Student: The target is the regulatory protein RecX from Roseburia.
Target sequence: MLNVNEGHNKELMEQCQALKEYAIYVARVRKYTSEMNLNDAVARAIDECIKEGILVEFLRKNRSEVKMVSILEYDKEWEEKKLRKAEYEAGKNDVIRNMYRLGYSKEKIAEAVDKTIEEVEKVCKE
Starting nanobody, numbered sequentially along the chain as shown: QVQLQESGGGLVQAGGSLRLSCAASGRISRDAPYGWFRKAPGKEREFVAAISRKRGFTYYADSVKGRFAFSRDNAKNTVYLQMNSLKPEDTAVYYCVALVRKEGGSTLGIYIMYWGQGTQVTVSS

A model of the two together, with the target as the first chain:
């Protein structure tokens, strides 16, 4: 049987508020990473959230731990994306070089790998 | 369960160098992210440095940037903190931390932080 007394309603509202506050914090960190280095972005986001009443006790009590986790979480996503992009581009570059050795025009190579002729020429000079 | 063993702390003159080591054992990924924290008397515990997963990037507190270098040896499941140009204000207990992320979480509370016992670094003037 589901208990719907006042205590359940309060707990549910607190869970929704914590999720909202976490989303605000995460968005704030991401906003500032476009404007400053990651260390400063996280420090500023923590300070502002505390001033705005967002996750206050958690952020005050665990400031240094939150900073490290936020830095590493953001960097993990960025590093994985950058690595996958680099592997993808390296594979395209290999195709460019092989097509060039086989006598394909730079125009046809560019069309085949979805790049500009200038980008193809840059790879061929390497 | 993860266990971390720090070593390399000690007493050193200002301007000197130390290298801290942190060897990990147990259920931890070879490419787990690691961090160093320090706690000085009368101060709150402070972030010192972090290294992201695999061959990832290193991050430093402004107070140690340019003087400390974080590195890893995945073959030994060990990370190192090279501390150069040490100052008396670097005196603290230094803690190694490894991070394991639980699946499905989106909050900061979903990481398990495994802490070493700490190693004392004392820099005399």
């Amino acid at each position: 049987m589901l208990n719907v007394n006042e205590g359940h309603n309060k707990e549910l509202m607190e869970q929704c508020q914590a999720l909202k506050e976490y989303a605000i914090y995460v968005a704030r960190v991401r906003k500032y990473t476009s404007e400053m280095n990651l260390n400063d972005a996280v420090a500023r986001a923590i300070d502002e959230c505390i001033k705005e009443g967002i996750l206050v006790e958690f952020l005050r009590k665990n400031r240094s731990e939150v900073k490290m986790v936020s830095i590493l979480e953001y960097d993990k996503e960025w590093e994985e994306k950058k690595l996958r992009k680099a592997e993808y581009e390296a594979g395209k570059n290999d195709v460019i070089r092989n097509m060039y050795r086989l006598g394909y025009s730079k125009e046809k190579i560019a069309e085949a790998v979805d790049k500009t002729i200038e980008e193809v020429e840059k790879v061929c000079k390497e | 369960q993860v266990q971390l063993q720090e070593s390399g702390g000690g007493l050193v003159q200002a301007g000197g160098s130390l290298r801290l080591s942190c060897a990990a054992s147990g259920r931890i990924s070879r490419d787990a992210p690691y961090g160093w924290f320090r706690k000085a008397p009368g101060k709150e515990r402070e972030f010192v440095a972090a290294i992201s997963r695999k061959r990832g990037f290193t991050y430093y507190a402004d107070s140690v940037k340019g003087r400390f270098a974080f590195s890893r040896d995945n073959a030994k499941n060990t990370v190192y903190l090279q501390m150069n140009s040490l100052k008396p204000e670097d005196t603290a207990v230094y803690y190694c931390v490894a991070l394991v992320r639980k699946e499905g979480g989106s909050t900061l509370g979903i990481y398990i932080m495994y802490w070493g016992q700490g190693t004392q670094v004392t820099v005399s003037s």
All the structures and outcomes we discuss are computed, so every change in binding is a prediction and none has been measured.

Student: I wonder if you could help me understand the effect of V97M together with M113Y, both in CDR3, on how well the binder recognises the target.

Tutor: Recognition is predicted to suffer, so the starting design remains the running best. The model can't place either residue reliably, before or after the change, so there are no dependable contacts to explain the result. Val97 becomes a longer, flexible Met, while Met113 becomes a Tyr, which is aromatic and carries a polar hydroxyl. The two substitutions arrive together, so neither can be blamed alone.

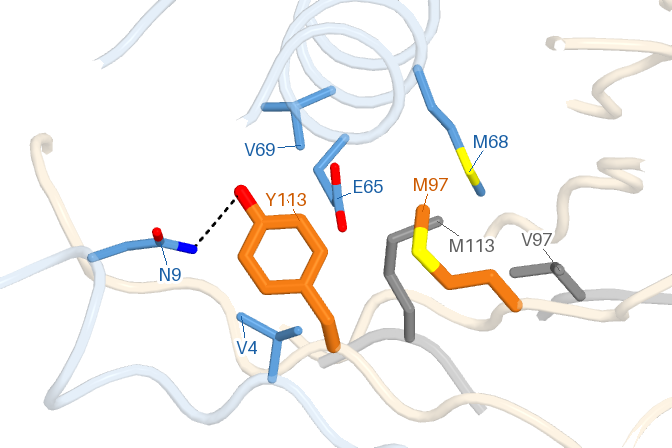
Close-up of V97M and M113Y, with old side chains in gray, new ones in orange and target residues in blue, including Glu65, Met68 and Val69. Each close-up shows one of several predicted models, with close polar atoms joined by dashes; a bond that most other predictions lack is treated as absent in the text.

Student: Is the variant with P33F in CDR1 and Y111D in CDR3 predicted to be the better binder here?

Tutor: No, it is predicted to be worse, and the running best is unchanged. Pro33 gives way to a large aromatic ring, and Tyr111 loses its ring for a short, negatively charged side chain. Neither position has a trustworthy placement in either model, so the contacts don't say which substitution does the harm.

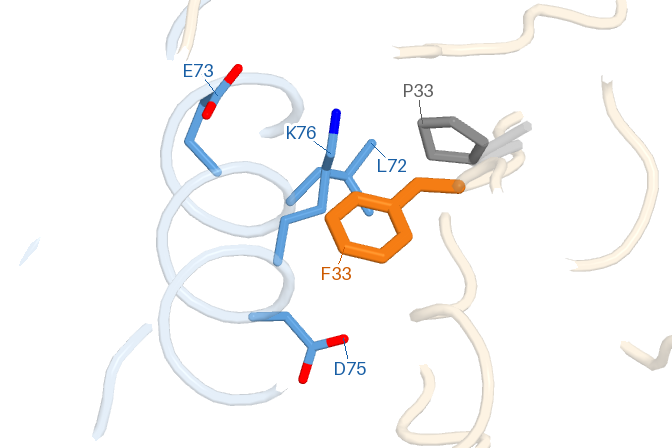
Close-up of P33F, with Leu72, Glu73, Asp75 and Lys76 of the target drawn.

Student: Assuming the T107L variant were built, would it beat the running best at binding the target? This one is in CDR3.

Tutor: Probably not; the prediction has them even, and the running best stays. Thr107 has no reliable placement to begin with, and Leu107 settles into no lasting contact with the target. The simplest inference is that a greasier side chain gains little where it has nothing to touch.

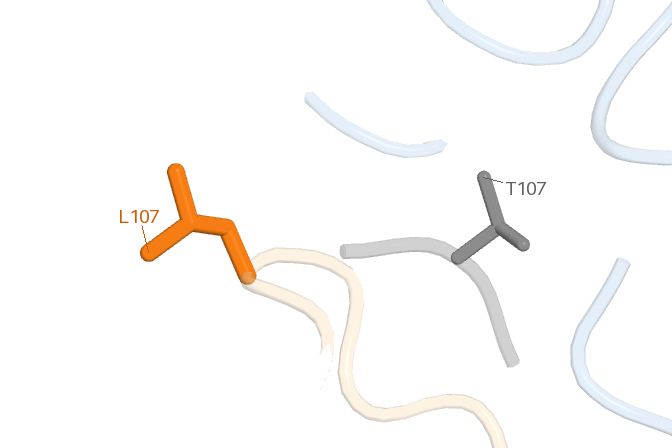
Close-up of T107L, with the old binder laid onto the new pose and no target residue near enough to be drawn.

Student: What do G35L in CDR1 and L99I in CDR3 do to the strength of the complex when made together?

Tutor: They are predicted to weaken it, so neither is carried forward. Gly35 has no side chain, and Leu adds a bulky one. L99I is subtler, since Leu and Ile are equally greasy and differ only in where they branch. The added bulk at 35 might be the larger disturbance, but that is only an inference: the pair is never split, and neither residue is placed with confidence.

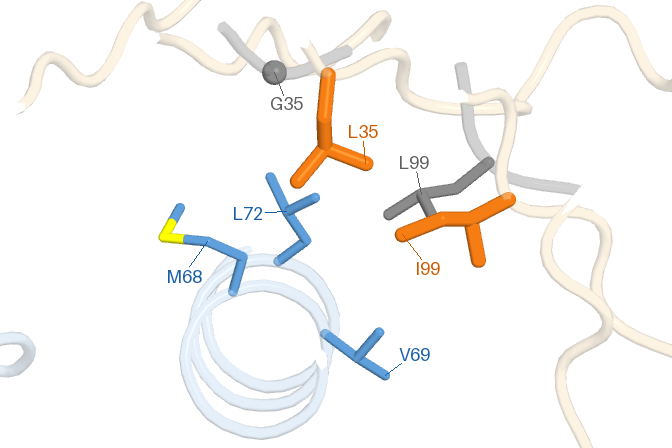
Close-up of G35L and L99I, with Met68, Val69 and Leu72 of the target drawn.

Student: Does P33Y, in CDR1, improve complementarity at the interface with the target?

Tutor: No, binding is predicted to be unchanged, and the running best keeps Pro33. The contacts are too uncertain on both sides to interpret. Still, the result is useful beside the earlier P33F and Y111D pair: a large aromatic residue at 33 can be tolerated. That casts some suspicion on Y111D, though Tyr is not Phe, so it proves nothing.

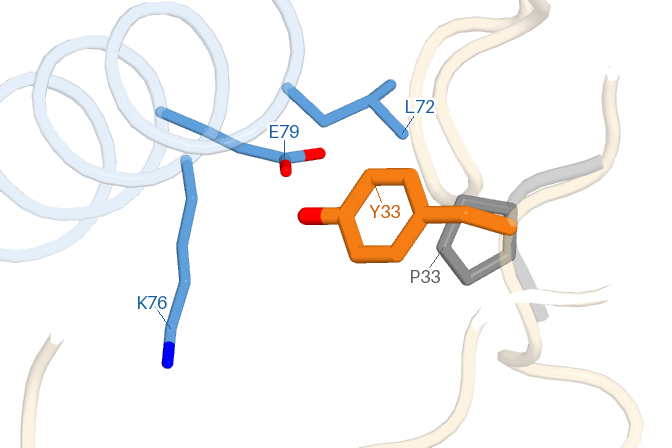
Close-up of P33Y, with the old binder laid onto the new pose and Leu72, Lys76 and Glu79 of the target drawn.

Student: I wonder if you could help me understand the effect of S106V plus T107L, neighbours in CDR3, on how well the binder recognises the target.

Tutor: Recognition is predicted to look essentially the same, so the running best stays put. Two small polar residues become nonpolar ones, yet no reliable contact appears at either position. T107L alone also comes out level, so adding Val106 to it makes no visible difference.

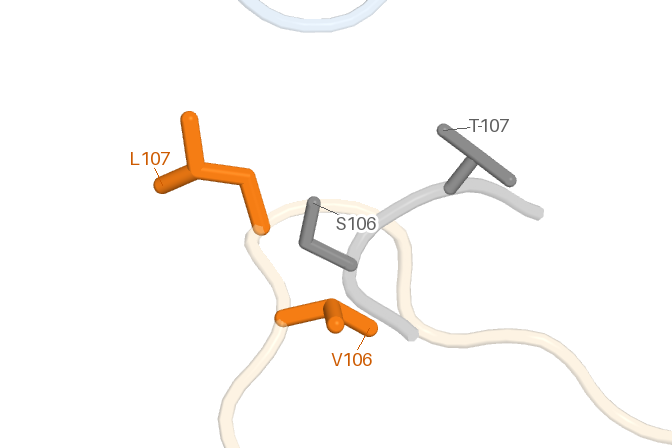
Close-up of S106V and T107L, with the old binder laid onto the new pose and no target residue near enough to be drawn.

Student: Is the S106A variant, again in CDR3, predicted to be the better binder here?

Tutor: No, it is predicted to be comparable, and Ser106 remains in the running best. The substitution simply removes a hydroxyl. With no dependable contact before or after, it is reasonable to infer that this hydroxyl does little for binding.

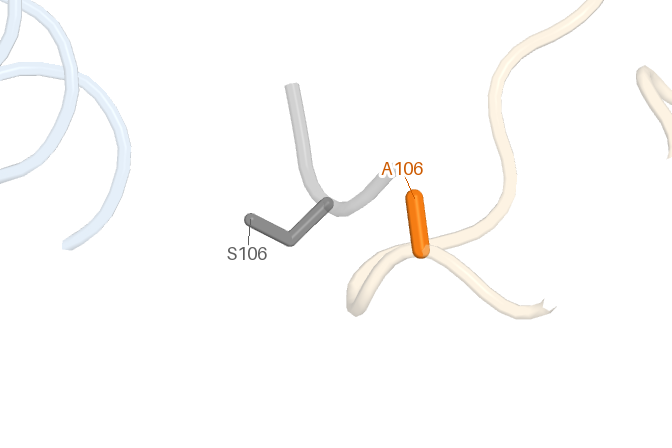
Close-up of S106A, with the old binder laid onto the new pose and no target residue near enough to be drawn.

Student: Assuming the S106R variant were built, would it beat the running best at binding the target?

Tutor: Probably not; they are predicted to be even, and the running best is kept. Arg is long and positively charged, so it could in principle reach an acidic residue on the target, but the model shows no reliable contact of that kind. Val, Ala and Arg have now all left the prediction level at 106, which suggests the position matters little.

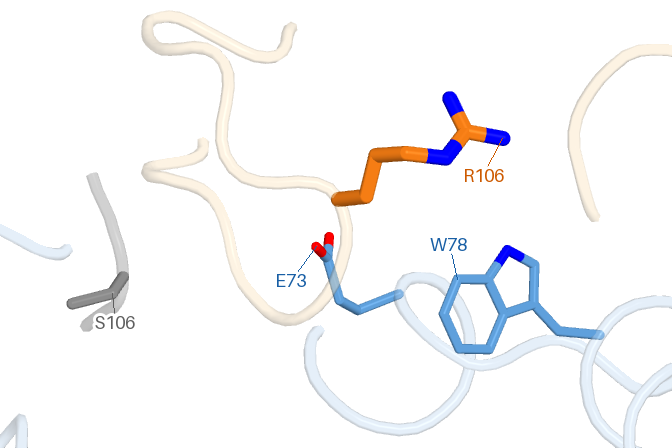
Close-up of S106R, with the old binder laid onto the new pose and Glu73 and Trp78 of the target drawn.

Student: What does M113Q, in CDR3, do to the strength of the complex?

Tutor: It is predicted to weaken it, so Met113 stays. Met and Gln are similar in length, but Gln ends in a polar amide. One inference is that this position prefers a nonpolar side chain. The contacts can't confirm it, because neither residue is confidently placed.

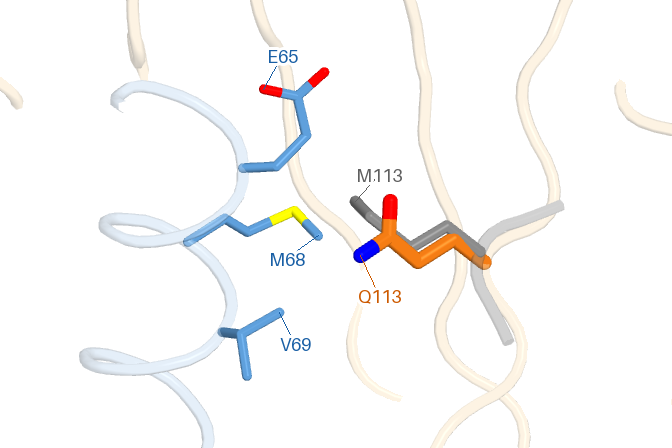
Close-up of M113Q, with Glu65, Met68 and Val69 of the target drawn.

Student: Does R53W, in CDR2, improve complementarity at the interface with the target?

Tutor: Yes, binding is predicted to improve, and R53W becomes part of the new running best. Arg53 had no reliable placement, whereas Trp53 is modelled packing against the target's Leu72 and Lys76. A likely reason is that a broad aromatic side chain suits this surface better than a positive charge beside the positively charged Lys76.

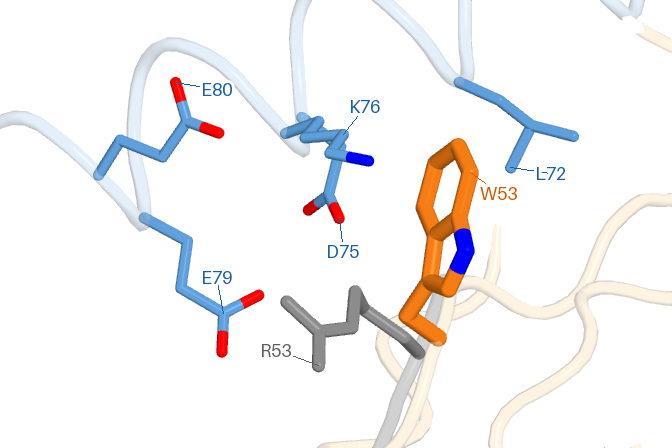
Close-up of R53W, with target residues including Leu72, Asp75, Lys76 and Glu79 drawn.

Student: I wonder if you could help me understand the effect of F57D, also in CDR2, on how well the binder recognises the target.

Tutor: Recognition is predicted to look essentially the same, so Phe57 stays in the running best. That is surprising given the contacts. Phe57 packs against the target's Trp78, and Asp57 gives that up to sit near Asp75 and Glu79, which share its negative charge. Elsewhere, the binder's Leu108 loses its packing on the target's Phe58. These changes look unfavourable, and the contacts don't show what offsets them.

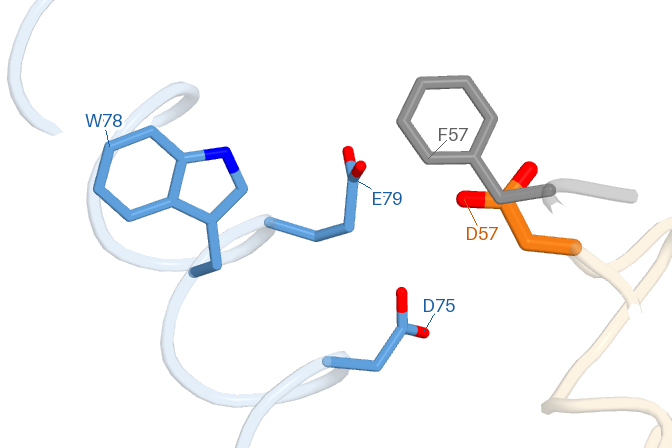
Close-up of F57D, with Asp75, Trp78 and Glu79 of the target drawn.

Student: Is the variant with R55Y in CDR2 and V97L in CDR3 predicted to be the better binder here?

Tutor: No, it is predicted to be far worse, and the running best is unchanged. Arg55 packs on the target's Trp78 and Glu79 and forms a salt bridge with Glu79; Tyr55 has no reliable placement. Val97 has no steady contact beforehand, and Leu97 isn't confidently placed either. Losing the positive charge at 55 is a plausible cause, but the two substitutions are not separated.

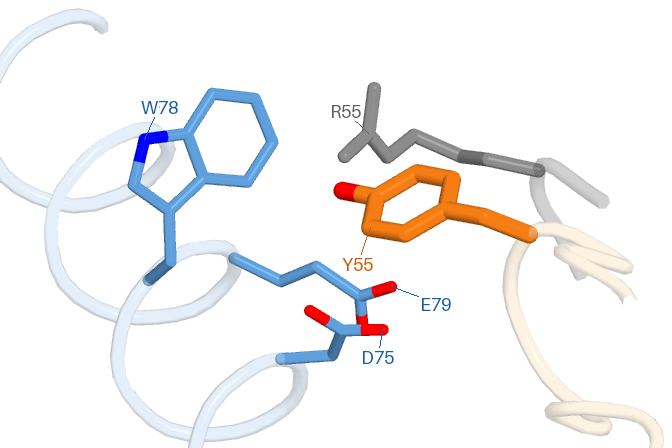
Close-up of R55Y, with Asp75, Trp78 and Glu79 of the target drawn.

Student: Assuming the Y34L variant, changed in CDR1, were built, would it beat the running best at binding the target?

Tutor: Probably not; it is predicted to fall short, so Tyr34 is retained. Tyr34 makes only a marginal contact with the target's Met68, and Leu34 has no reliable placement. Such a slight contact hardly accounts for the loss. The substitution does remove an aromatic ring and a hydroxyl, but the model doesn't show which matters.

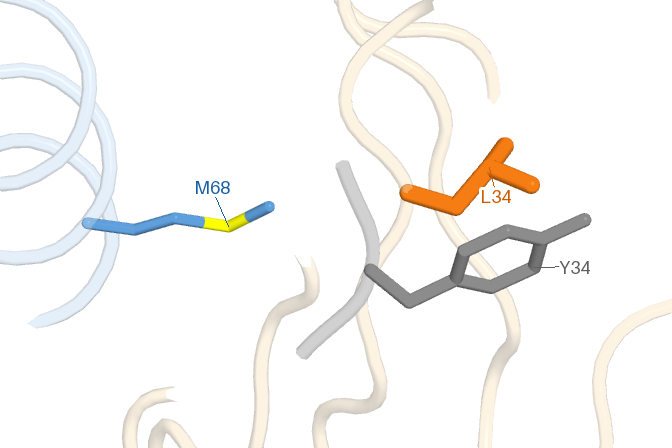
Close-up of Y34L, with Met68 of the target drawn.

Student: What does F57K, in CDR2, do to the strength of the complex?

Tutor: It is predicted to strengthen it, and Lys57 joins Trp53 in the new running best. Phe57's packing on the target's Trp78 disappears, as does Leu108's packing on Phe58. In return, Lys57 makes only a light contact with Asp75. The inference is that a positive charge suits this acidic neighbourhood, although so modest a contact doesn't fully explain the gain.

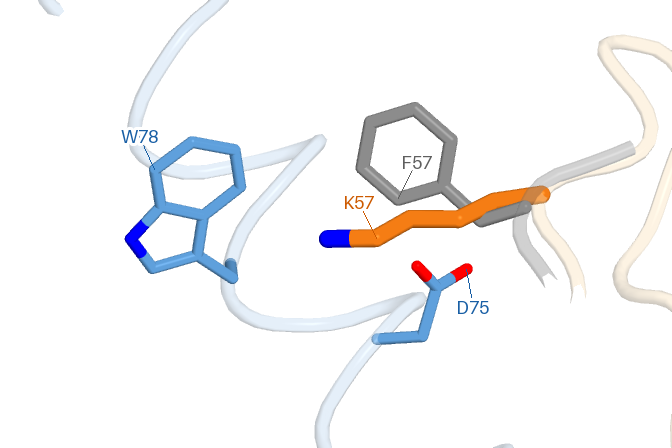
Close-up of F57K, with Asp75 and Trp78 of the target drawn.

Student: Does combining Y34M in CDR1 with K57V in CDR2 improve complementarity at the interface with the target?

Tutor: No, binding is predicted to worsen, and the running best keeps Tyr34 and Lys57. Met34 still grazes the target's Met68, and Val57 still grazes Asp75. The binder's Ala50 even gains packing on Met68. What Val57 lacks is the positive charge facing Asp75, which may contribute to the loss, but Y34M could be responsible too.

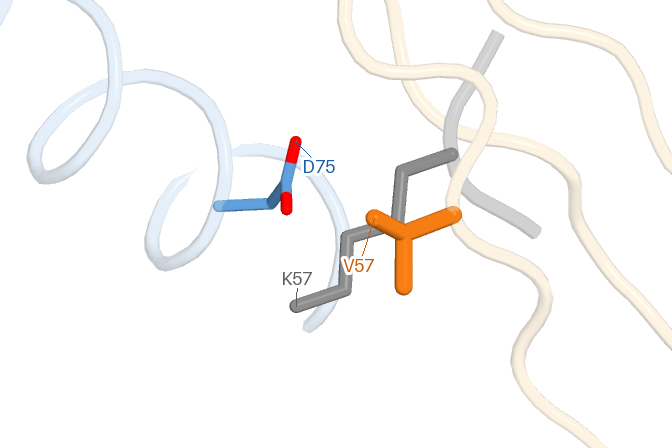
Close-up of K57V, with Asp75 of the target drawn.

Student: I wonder if you could help me understand the effect of Y111H, in CDR3, on how well the binder recognises the target.

Tutor: Recognition is predicted to suffer, so Tyr111 stays. It packs on the target's Val69 and Glu73 and hydrogen-bonds to Glu73. His111 keeps the hydrogen bond but loses the packing, and the binder's Asp62 also loses a hydrogen bond to Asn39. The likely reason is that His, being smaller and more polar, covers the surface less well.

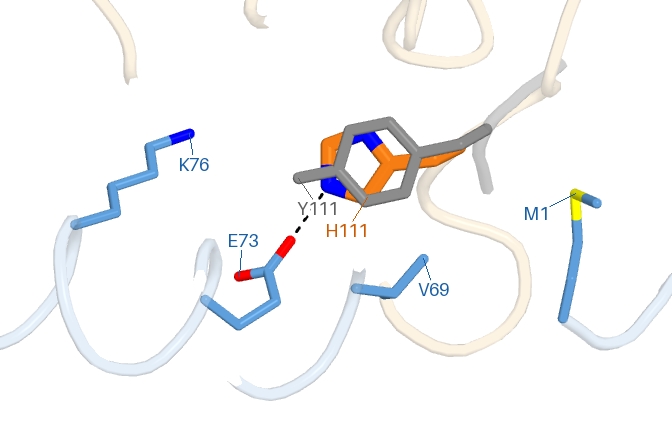
Close-up of Y111H, with target residues including Val69, Glu73 and Lys76 drawn.

Student: Is the R55K variant, in CDR2, predicted to be the better binder here?

Tutor: No, it is predicted to be comparable, and the running best keeps Arg55. Arg55 packs on the target's Glu79 and forms a salt bridge with it, while Lys55 holds no steady contact. Leu99 of the binder also stops packing on Met68. Those losses would suggest a cost, yet none is predicted. Perhaps keeping a positive charge near the acidic residues is enough.

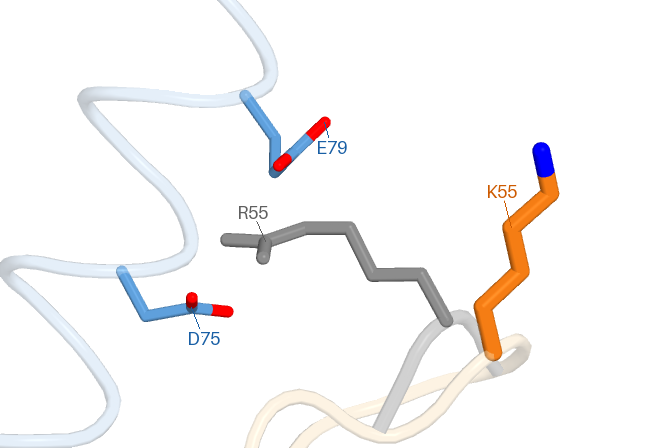
Close-up of R55K, with Asp75 and Glu79 of the target drawn.

Student: Assuming the variant with P33L in CDR1 and M113F in CDR3 were built, would it beat the running best at binding the target?

Tutor: Most likely, yes, according to the prediction, and both substitutions enter the running best. Pro33 packs only on the target's Leu72, while Leu33 packs on Met68, Ile71 and Leu72. Met113 packs on Glu65, while Phe113 also covers Met68 and Val69. Around them, Phe47's backbone gains a hydrogen bond to Ser64, Lys54 a salt bridge with Glu79, and Arg55 packing on Trp78. Against that, Phe47 loses its packing on Met68, and Trp53 loses its contacts with Leu72 and Lys76. More nonpolar coverage is the likely reason, but the credit can't be divided between the two.

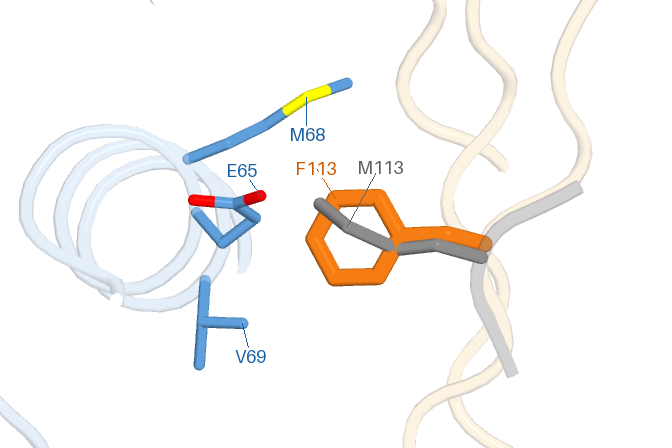
Close-up of M113F, with Glu65, Met68 and Val69 of the target drawn.

Student: Which design is the overall best?

Tutor: It is this last one, carrying P33L, R53W, F57K and M113F. It is predicted to bind far better than the starting design, through an interface modelled with moderate confidence.
Final sequence: QVQLQESGGGLVQAGGSLRLSCAASGRISRDALYGWFRKAPGKEREFVAAISWKRGKTYYADSVKGRFAFSRDNAKNTVYLQMNSLKPEDTAVYYCVALVRKEGGSTLGIYIFYWGQGTQVTVSS

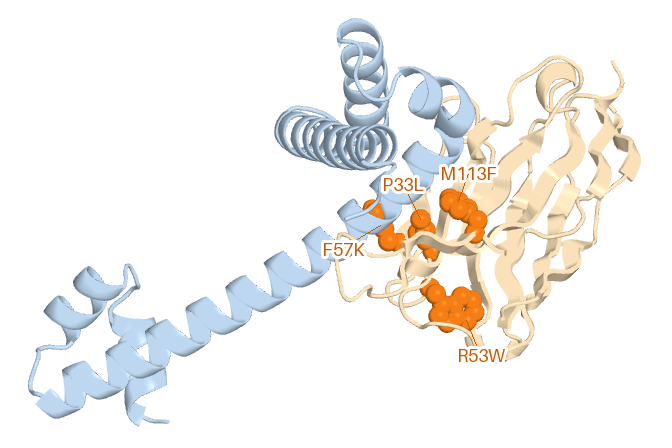
The whole final complex, with the target in pale blue, the binder in pale orange and the side chains that differ from the start as orange spheres.

Student: So what does this target want from a binder?

Tutor: The predictions favor nonpolar side chains over the greasy helical patch of Met68, Val69, Ile71 and Leu72, with positive charges for the acidic residues around it. In the final model, Leu33, Val97, Leu99, Tyr111 and Phe113 cover the patch. Arg45 pairs with Glu65, Arg101 with Glu73, Lys54 with Glu79 and Arg55 with Asp75.

At 113, Phe is favored, Gln is worse, and Tyr appears only in a losing pair. At 33, Leu does well alongside Phe113, while Tyr merely matches Pro. Tyr111 should keep both its ring and its hydrogen bond to Glu73. Tyr34 is also best left alone, though its contacts don't explain why.

At 55, keep a positive charge: Lys matches Arg, while Tyr belongs to the pair that falls far short. Lys is favored at 57, where Asp gains nothing over Phe. Trp53 helps when introduced, but its contacts fade in the final model, so its role there is less certain. Positions 106 and 107 offer little to gain. Avoid polar replacements at 113, and be wary of giving up the charge at 55 or the aromatic ring at 111.